Client: The target is the bacterial galactitol-specific phosphotransferase enzyme IIB component: MKTYKILVSCGSGIATSTVIANRVKKLCEDNEIDVSIKQVKIVEVEKLAPDYDLIVSSTRVPNTVKTPSIFAISYLTGVNQEATDKEVVSKLKHIVEK

The starting nanobody, numbered sequentially, is: QVQLVESGGGLVQAGDSLTLSCAASGRTSSIVWTGWFRQHPGKEREFVASIDLDVDSIYYADSVKGRFTISRDDVKNMVYLQMNSLKPEDTAVYYCAALANLGTAGLGGIKFYWGQGTQVTVSS

Consultant: All structures and binding changes here are computed predictions, not measurements.

Client: What does Trp33Asp do in the binder's CDR1?

Consultant: It is predicted to be strongly deleterious. Trp33 rests against target Ile73, whereas the variant has no reliable binding pose. A small, charged side chain probably cannot cover that hydrophobic residue.

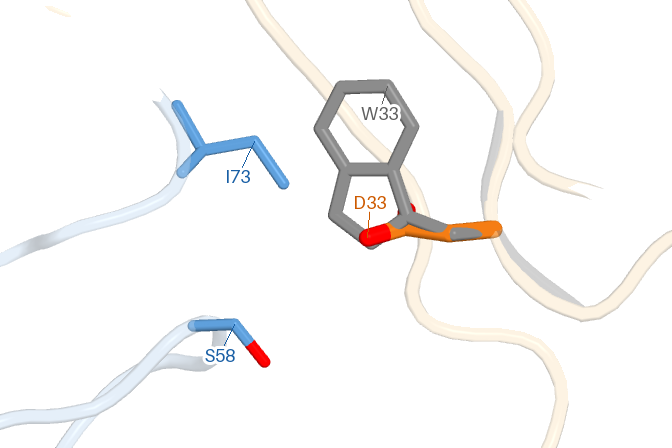
Trp33Asp overlaid on the parent's pose near target Ser58 and Ile73, with old side chains gray, new ones orange and target residues blue. Dashes in these pictures mark polar contacts in a single prediction; the discussion ignores those that don't recur across predictions.

Client: And Val55Met, in CDR2?

Consultant: The variant is predicted to bind far more weakly. Val55 fits against target Gly11 and Ile42, and with methionine no convincing complex emerges. Both are hydrophobic, so the longer chain may simply not fit.

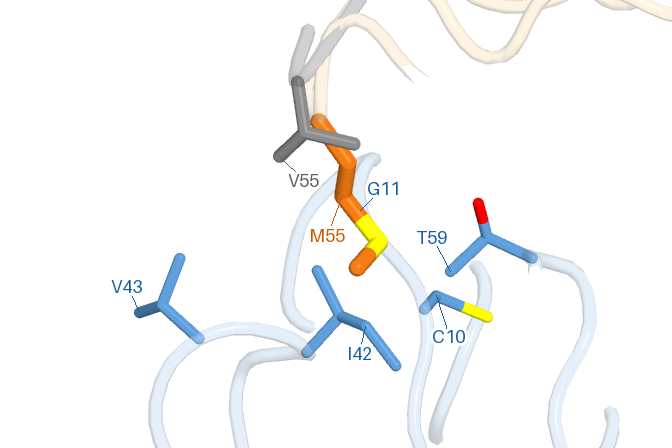
Val55Met overlaid on the parent's pose, near target Gly11 and Ile42.

Client: What about Ile58Thr with Leu107Ser?

Consultant: Together they are predicted to be neutral. Either residue at binder position 58 only grazes target Arg60. In CDR3, Leu107 lies against target Thr18 and Val19, while serine just brushes Ala15 and Val19, suggesting that the leucine's packing is dispensable. The parent sequence stays.

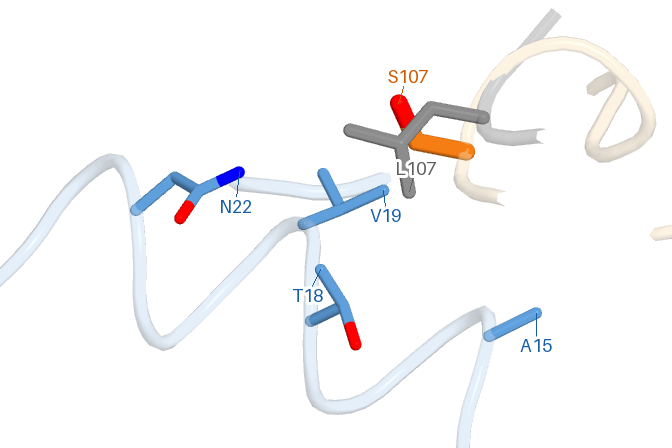
Leu107Ser near target Ala15, Thr18 and Val19.

Client: How does Thr34Met fare?

Consultant: It too is predicted to be neutral, and is not kept. Neither side chain makes lasting contact with the target, although binder Asp54 loses touch with target Gly11.

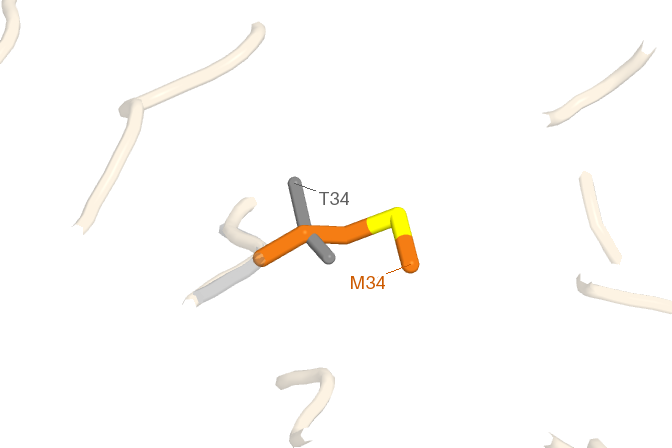
Thr34Met, with no target residue close enough to draw.

Client: Suppose we combine Val32Tyr and Phe112Val?

Consultant: That is predicted to be beneficial, and becomes the parent sequence. Val32 touches target Ser12, whereas the larger tyrosine reaches Thr16. Valine preserves Phe112's contact with target Thr77.

Elsewhere, framework Phe37 and Phe47 pick up target Val79 and Ile73, respectively. Binder Asp52 and Asp54 let go of target Gly11, and Asp54 gains a hydrogen bond to target Ser12. The interface seems to resettle, but neither swap can be credited alone.

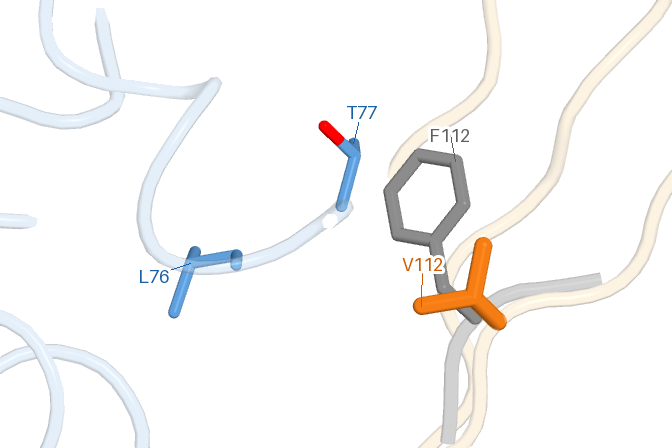
Phe112Val beside target Leu76 and Thr77.

Client: What happens with Trp33Phe, Asp52Tyr and Leu99Tyr?

Consultant: Much weaker binding is predicted, with no dependable pose. In the parent, Trp33 meets target Ile73, Asp52 hydrogen-bonds to target Thr59, and Leu99 in CDR3 nestles against target Ile73 and Leu76. Shrinking one side chain while enlarging two could spoil that fit in several ways.

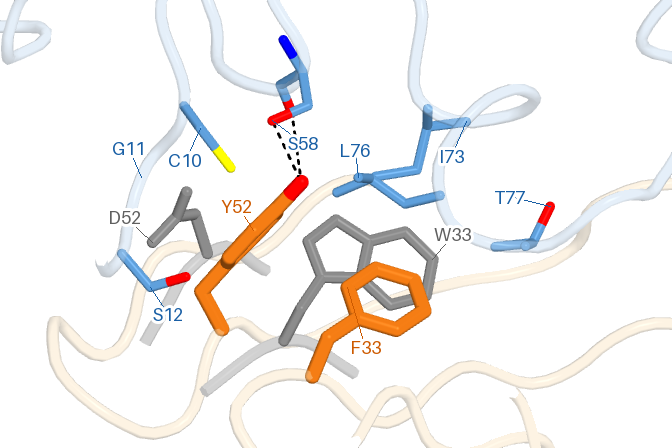
Asp52Tyr and Trp33Phe, with target Gly11, Ser58 and Ile73 among the residues shown.

Client: And Leu99Trp by itself?

Consultant: This swap is predicted to be severely deleterious. Leucine's contacts with target Ile73 and Leu76 give way to an uncertain pose. The site probably lacks room for a large ring, which would also fit the preceding tyrosine result.

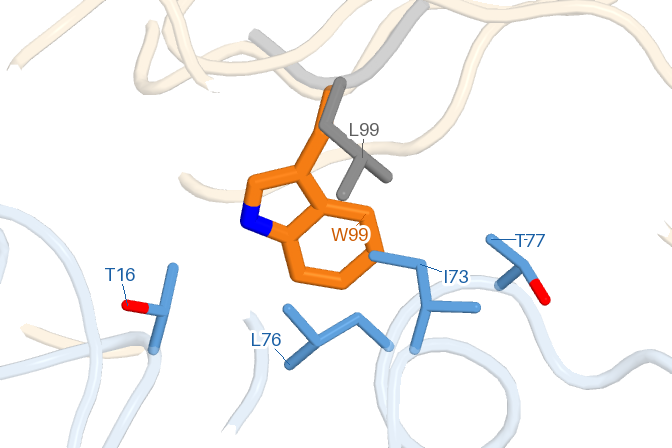
Leu99Trp near target Thr16, Ile73, Leu76 and Thr77.

Client: How about Trp33Tyr, Ser57Glu and Tyr59Asp?

Consultant: The variant is predicted to bind much more weakly and cannot be placed with confidence. Ser57 only skims target Thr59 and Arg60, but Trp33 covers target Ile73, and Tyr59 lies against target Arg60 and Phe71. Lost aromatic surface may outweigh any attraction between the new acids and that arginine.

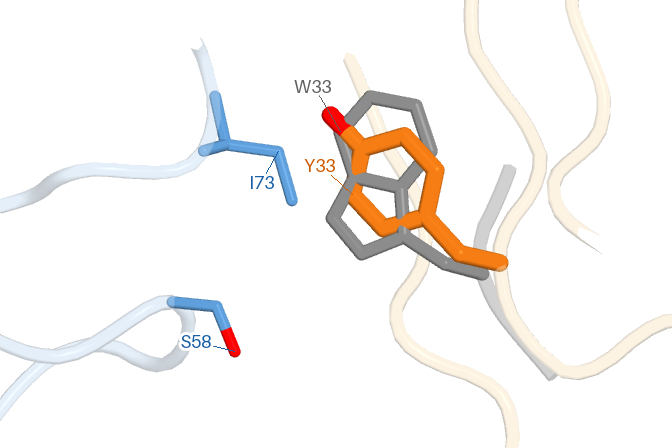
Trp33Tyr near target Ser58 and Ile73.

Client: What of Ser57Leu, Ile58Trp and Tyr59Arg?

Consultant: They are predicted to be highly deleterious. Leu57 remains as peripheral as serine, and Trp58 gains a backbone hydrogen bond to target Arg60. Arg59 keeps target Phe71 but loses Arg60, possibly through charge repulsion. Both framework phenylalanines also lose a contact.

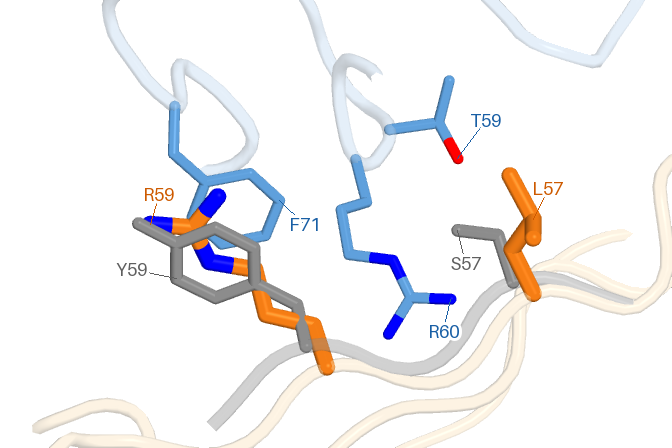
Tyr59Arg and Ser57Leu near target Thr59, Arg60 and Phe71.

Client: And Thr34Met, Ser57Leu and Asn101Glu together?

Consultant: This variant is predicted to bind more tightly, and takes over as the parent sequence. Leu57 now reaches target Ile42, a hydrophobic pairing that serine lacks. Glu101 lightly touches target Gly13 and Ala15, where asparagine has no stable contact, and Met34 stays off the interface.

Binder Tyr32 trades packing for a hydrogen bond with target Thr16, while Asp52 loses its bond to target Thr59. Leu57 may contribute, but it also appears in the preceding variant, so its setting seems to matter.

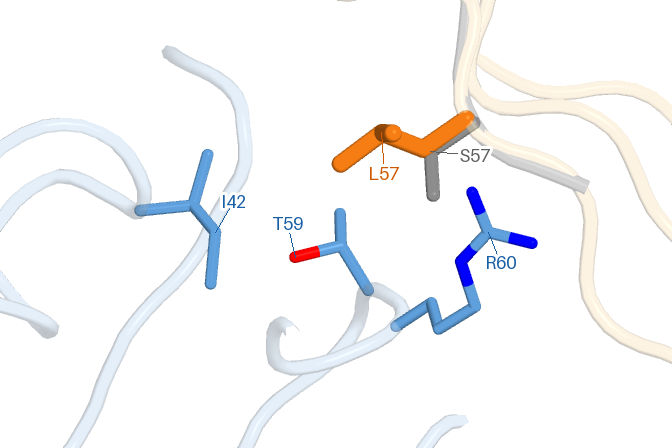
Ser57Leu near target Ile42, Thr59 and Arg60.

Client: What do Asp52Thr and Leu57Arg do?

Consultant: The pair is predicted to be very deleterious, leaving no trustworthy pose. In the parent, Asp52 contacts target Thr59 and Leu57 contacts target Ile42. Removing an acid and adding a base near target Arg60 may be unfavorable.

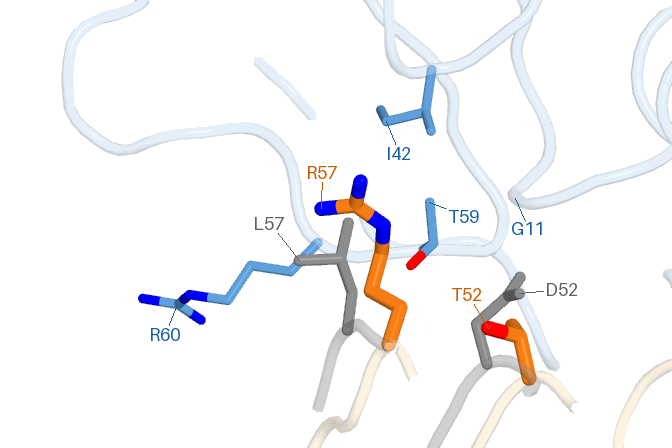
Leu57Arg and Asp52Thr near target Gly11, Ile42, Thr59 and Arg60.

Client: How do Glu101Ile and Val112Gln compare with the parent?

Consultant: Weaker binding is predicted. Gln112 keeps valine's contact with target Thr77 and adds a hydrogen bond to the target's Leu76 backbone. Ile101 grazes target Ser12 and Thr16 instead of Gly13 and Ala15. Binder Tyr32 exchanges its hydrogen bond for packing, and Ile110 loses target Ala15. These mixed changes offer no clear explanation.

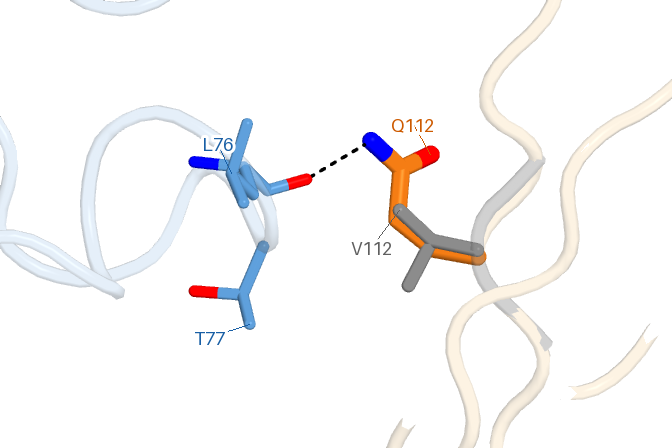
Val112Gln beside target Leu76 and Thr77.

Client: What about Ser50Arg, Asp52Asn and Leu57Phe?

Consultant: They are predicted to be strongly deleterious, and the binder's placement becomes uncertain. Ser50 sits at the edge of target Phe71, where arginine may be too bulky. The other swaps remove the charge beside target Thr59 and enlarge the side chain against target Ile42, so the cause is unresolved.

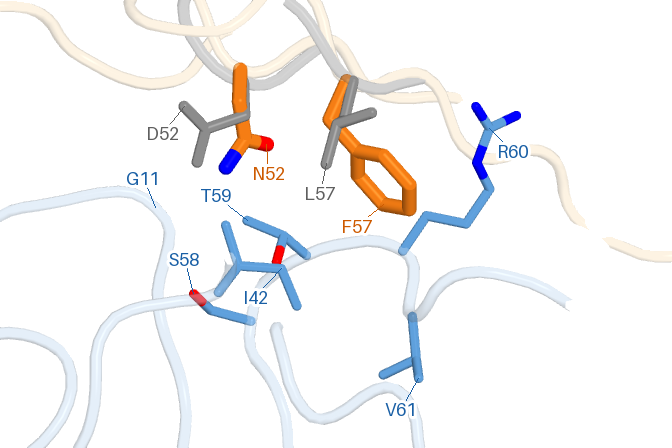
Leu57Phe and Asp52Asn overlaid on the parent's pose, near target Ile42, Thr59 and Arg60.

Client: And Ser50Val, Val55Gln and Tyr59Glu?

Consultant: The variant is predicted to bind far more weakly. Val50 gains target Ile73, but Gln55 abandons valine's contacts with target Gly11 and Ile42. Glu59 retains target Phe71 yet loses Arg60, despite their opposite charges. Binder Tyr32 and Asp54 also lose hydrogen bonds. As with methionine, a longer side chain seems ill suited to position 55.

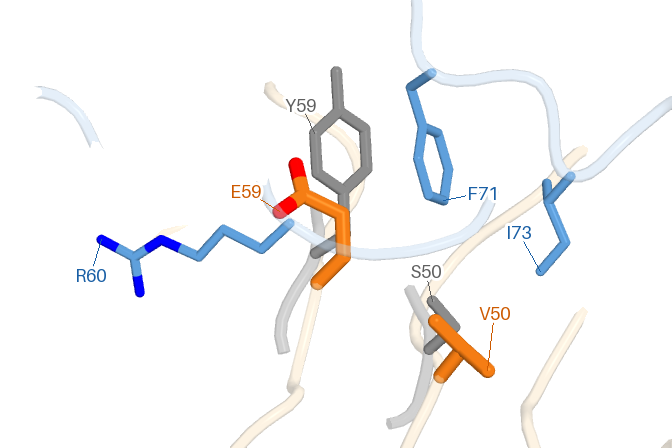
Tyr59Glu and Ser50Val near target Arg60, Phe71 and Ile73.

Client: What follows from Trp33Tyr, Leu57Thr and Gly106Phe?

Consultant: The combination is predicted to be sharply deleterious. Trp33 spans target Ile73 and Thr77, but tyrosine reaches only Ile73. Thr57 gives up target Ile42 for a hydrogen bond to Thr59, and Phe106 loses glycine's light touch on target Ala15. Binder Leu99 also slips off target Ile73, so reduced hydrophobic packing is a plausible cause.

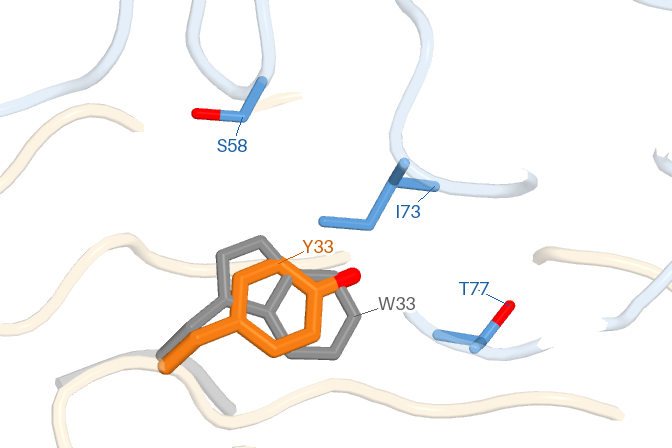
Trp33Tyr near target Ser58, Ile73 and Thr77.

Client: How about Ile58Glu with Tyr59Trp?

Consultant: They are predicted to be deleterious. Trp59 preserves tyrosine's contacts with target Arg60 and Phe71. However, Glu58 loses the backbone hydrogen bond that Ile58 makes to target Arg60 in the current parent, and binder Leu57 leaves target Ile42. This stretch of CDR2 may be pushed out of position.

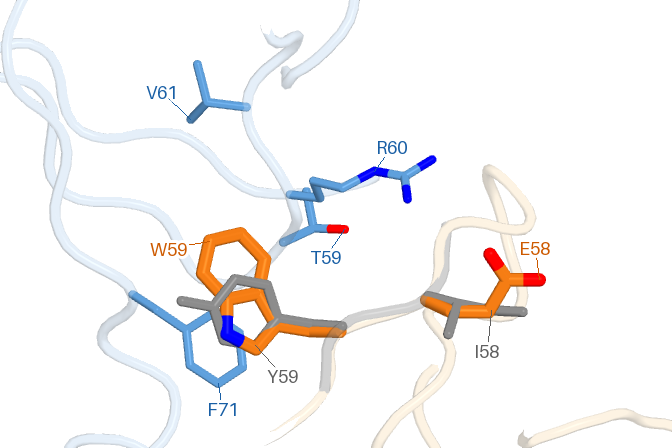
Tyr59Trp and Ile58Glu near target Thr59, Arg60 and Phe71.

Client: And Ile58Thr alone?

Consultant: It is predicted to be beneficial, giving a new parent sequence. Threonine keeps the backbone hydrogen bond to target Arg60 and adds a bond through its hydroxyl, which isoleucine cannot offer. Binder Ile110 also gains target Leu76. Alongside Leu107Ser in the starting design, Thr58 only grazes the arginine, so the benefit probably depends on its surroundings.

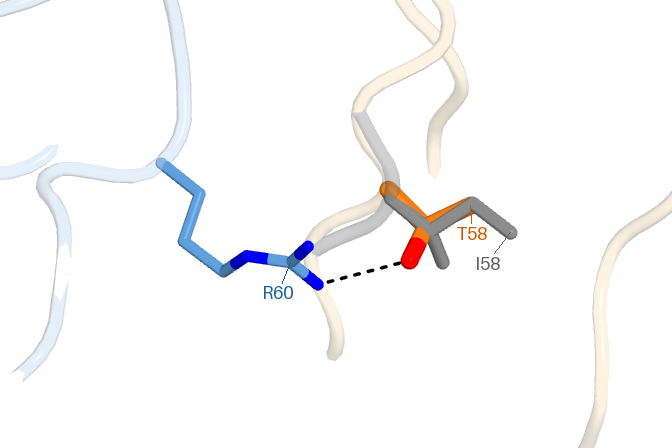
Ile58Thr beside target Arg60.

Client: What about Leu57Ile and Glu101Pro?

Consultant: That variant is predicted to bind more weakly. Ile57 keeps target Ile42 and adds Arg60. In this parent, Glu101 lies against target Gly13 and hydrogen-bonds to Thr16, and proline does neither. Binder Asp54 and Thr58 also lose side-chain hydrogen bonds, so the loss of polar contacts may be responsible.

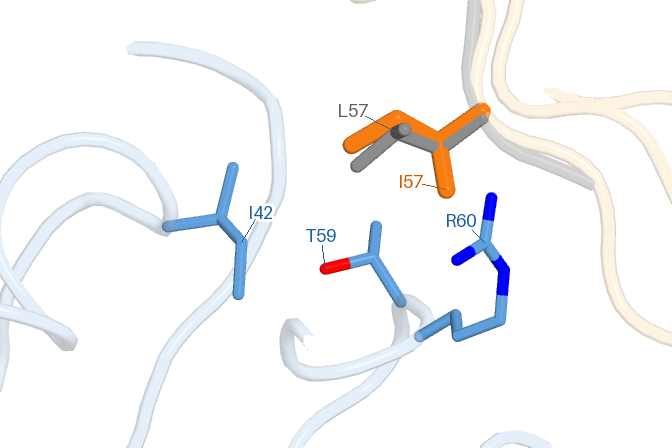
Leu57Ile near target Ile42, Thr59 and Arg60.

Client: Which design comes out best overall?

Consultant: The one carrying Val32Tyr, Thr34Met, Ser57Leu, Ile58Thr, Asn101Glu and Phe112Val. It has a confidently modelled interface and is predicted to bind much more tightly than the start.

Its sequence is: QVQLVESGGGLVQAGDSLTLSCAASGRTSSIYWMGWFRQHPGKEREFVASIDLDVDLTYYADSVKGRFTISRDDVKNMVYLQMNSLKPEDTAVYYCAALAELGTAGLGGIKVYWGQGTQVTVSS

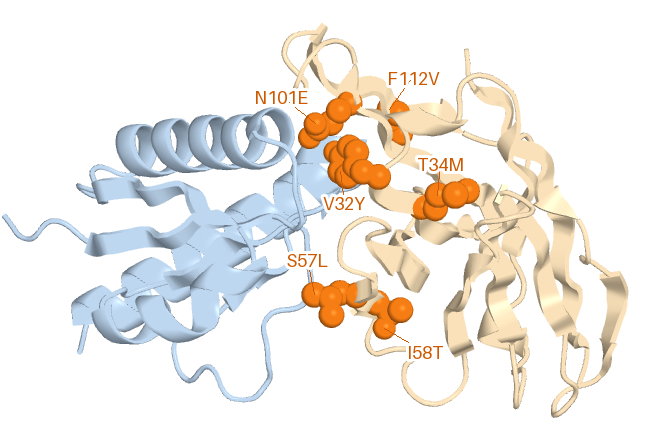
The final complex, with the target pale blue, the binder pale orange and the changed side chains as orange spheres.

Client: So what does this target want from a binder?

Consultant: The predictions favor well-fitted hydrophobic cover over target Phe71, Ile73, Leu76, Thr77 and Val79. The binder supplies it with a broad ring at Trp33, aliphatic Leu99, Ile110 and Val112, and framework Phe37, Phe47 and Trp114. Compact Val55 and Leu57 suit target Ile42, while aromatic Tyr59 bridges target Arg60 and Phe71.

Around these, the predictions favor hydrogen-bonding side chains: binder Tyr32 and Glu101 to target Thr16, Asp54 to target Ser12, and Thr58 to target Arg60.

The clearest things to avoid are an acid at binder position 33, a longer chain at 55 and a bulky ring at 99. Replacing Asp52 or putting a charge at 57 or 59 also looks unfavorable, though that evidence comes only from combined swaps.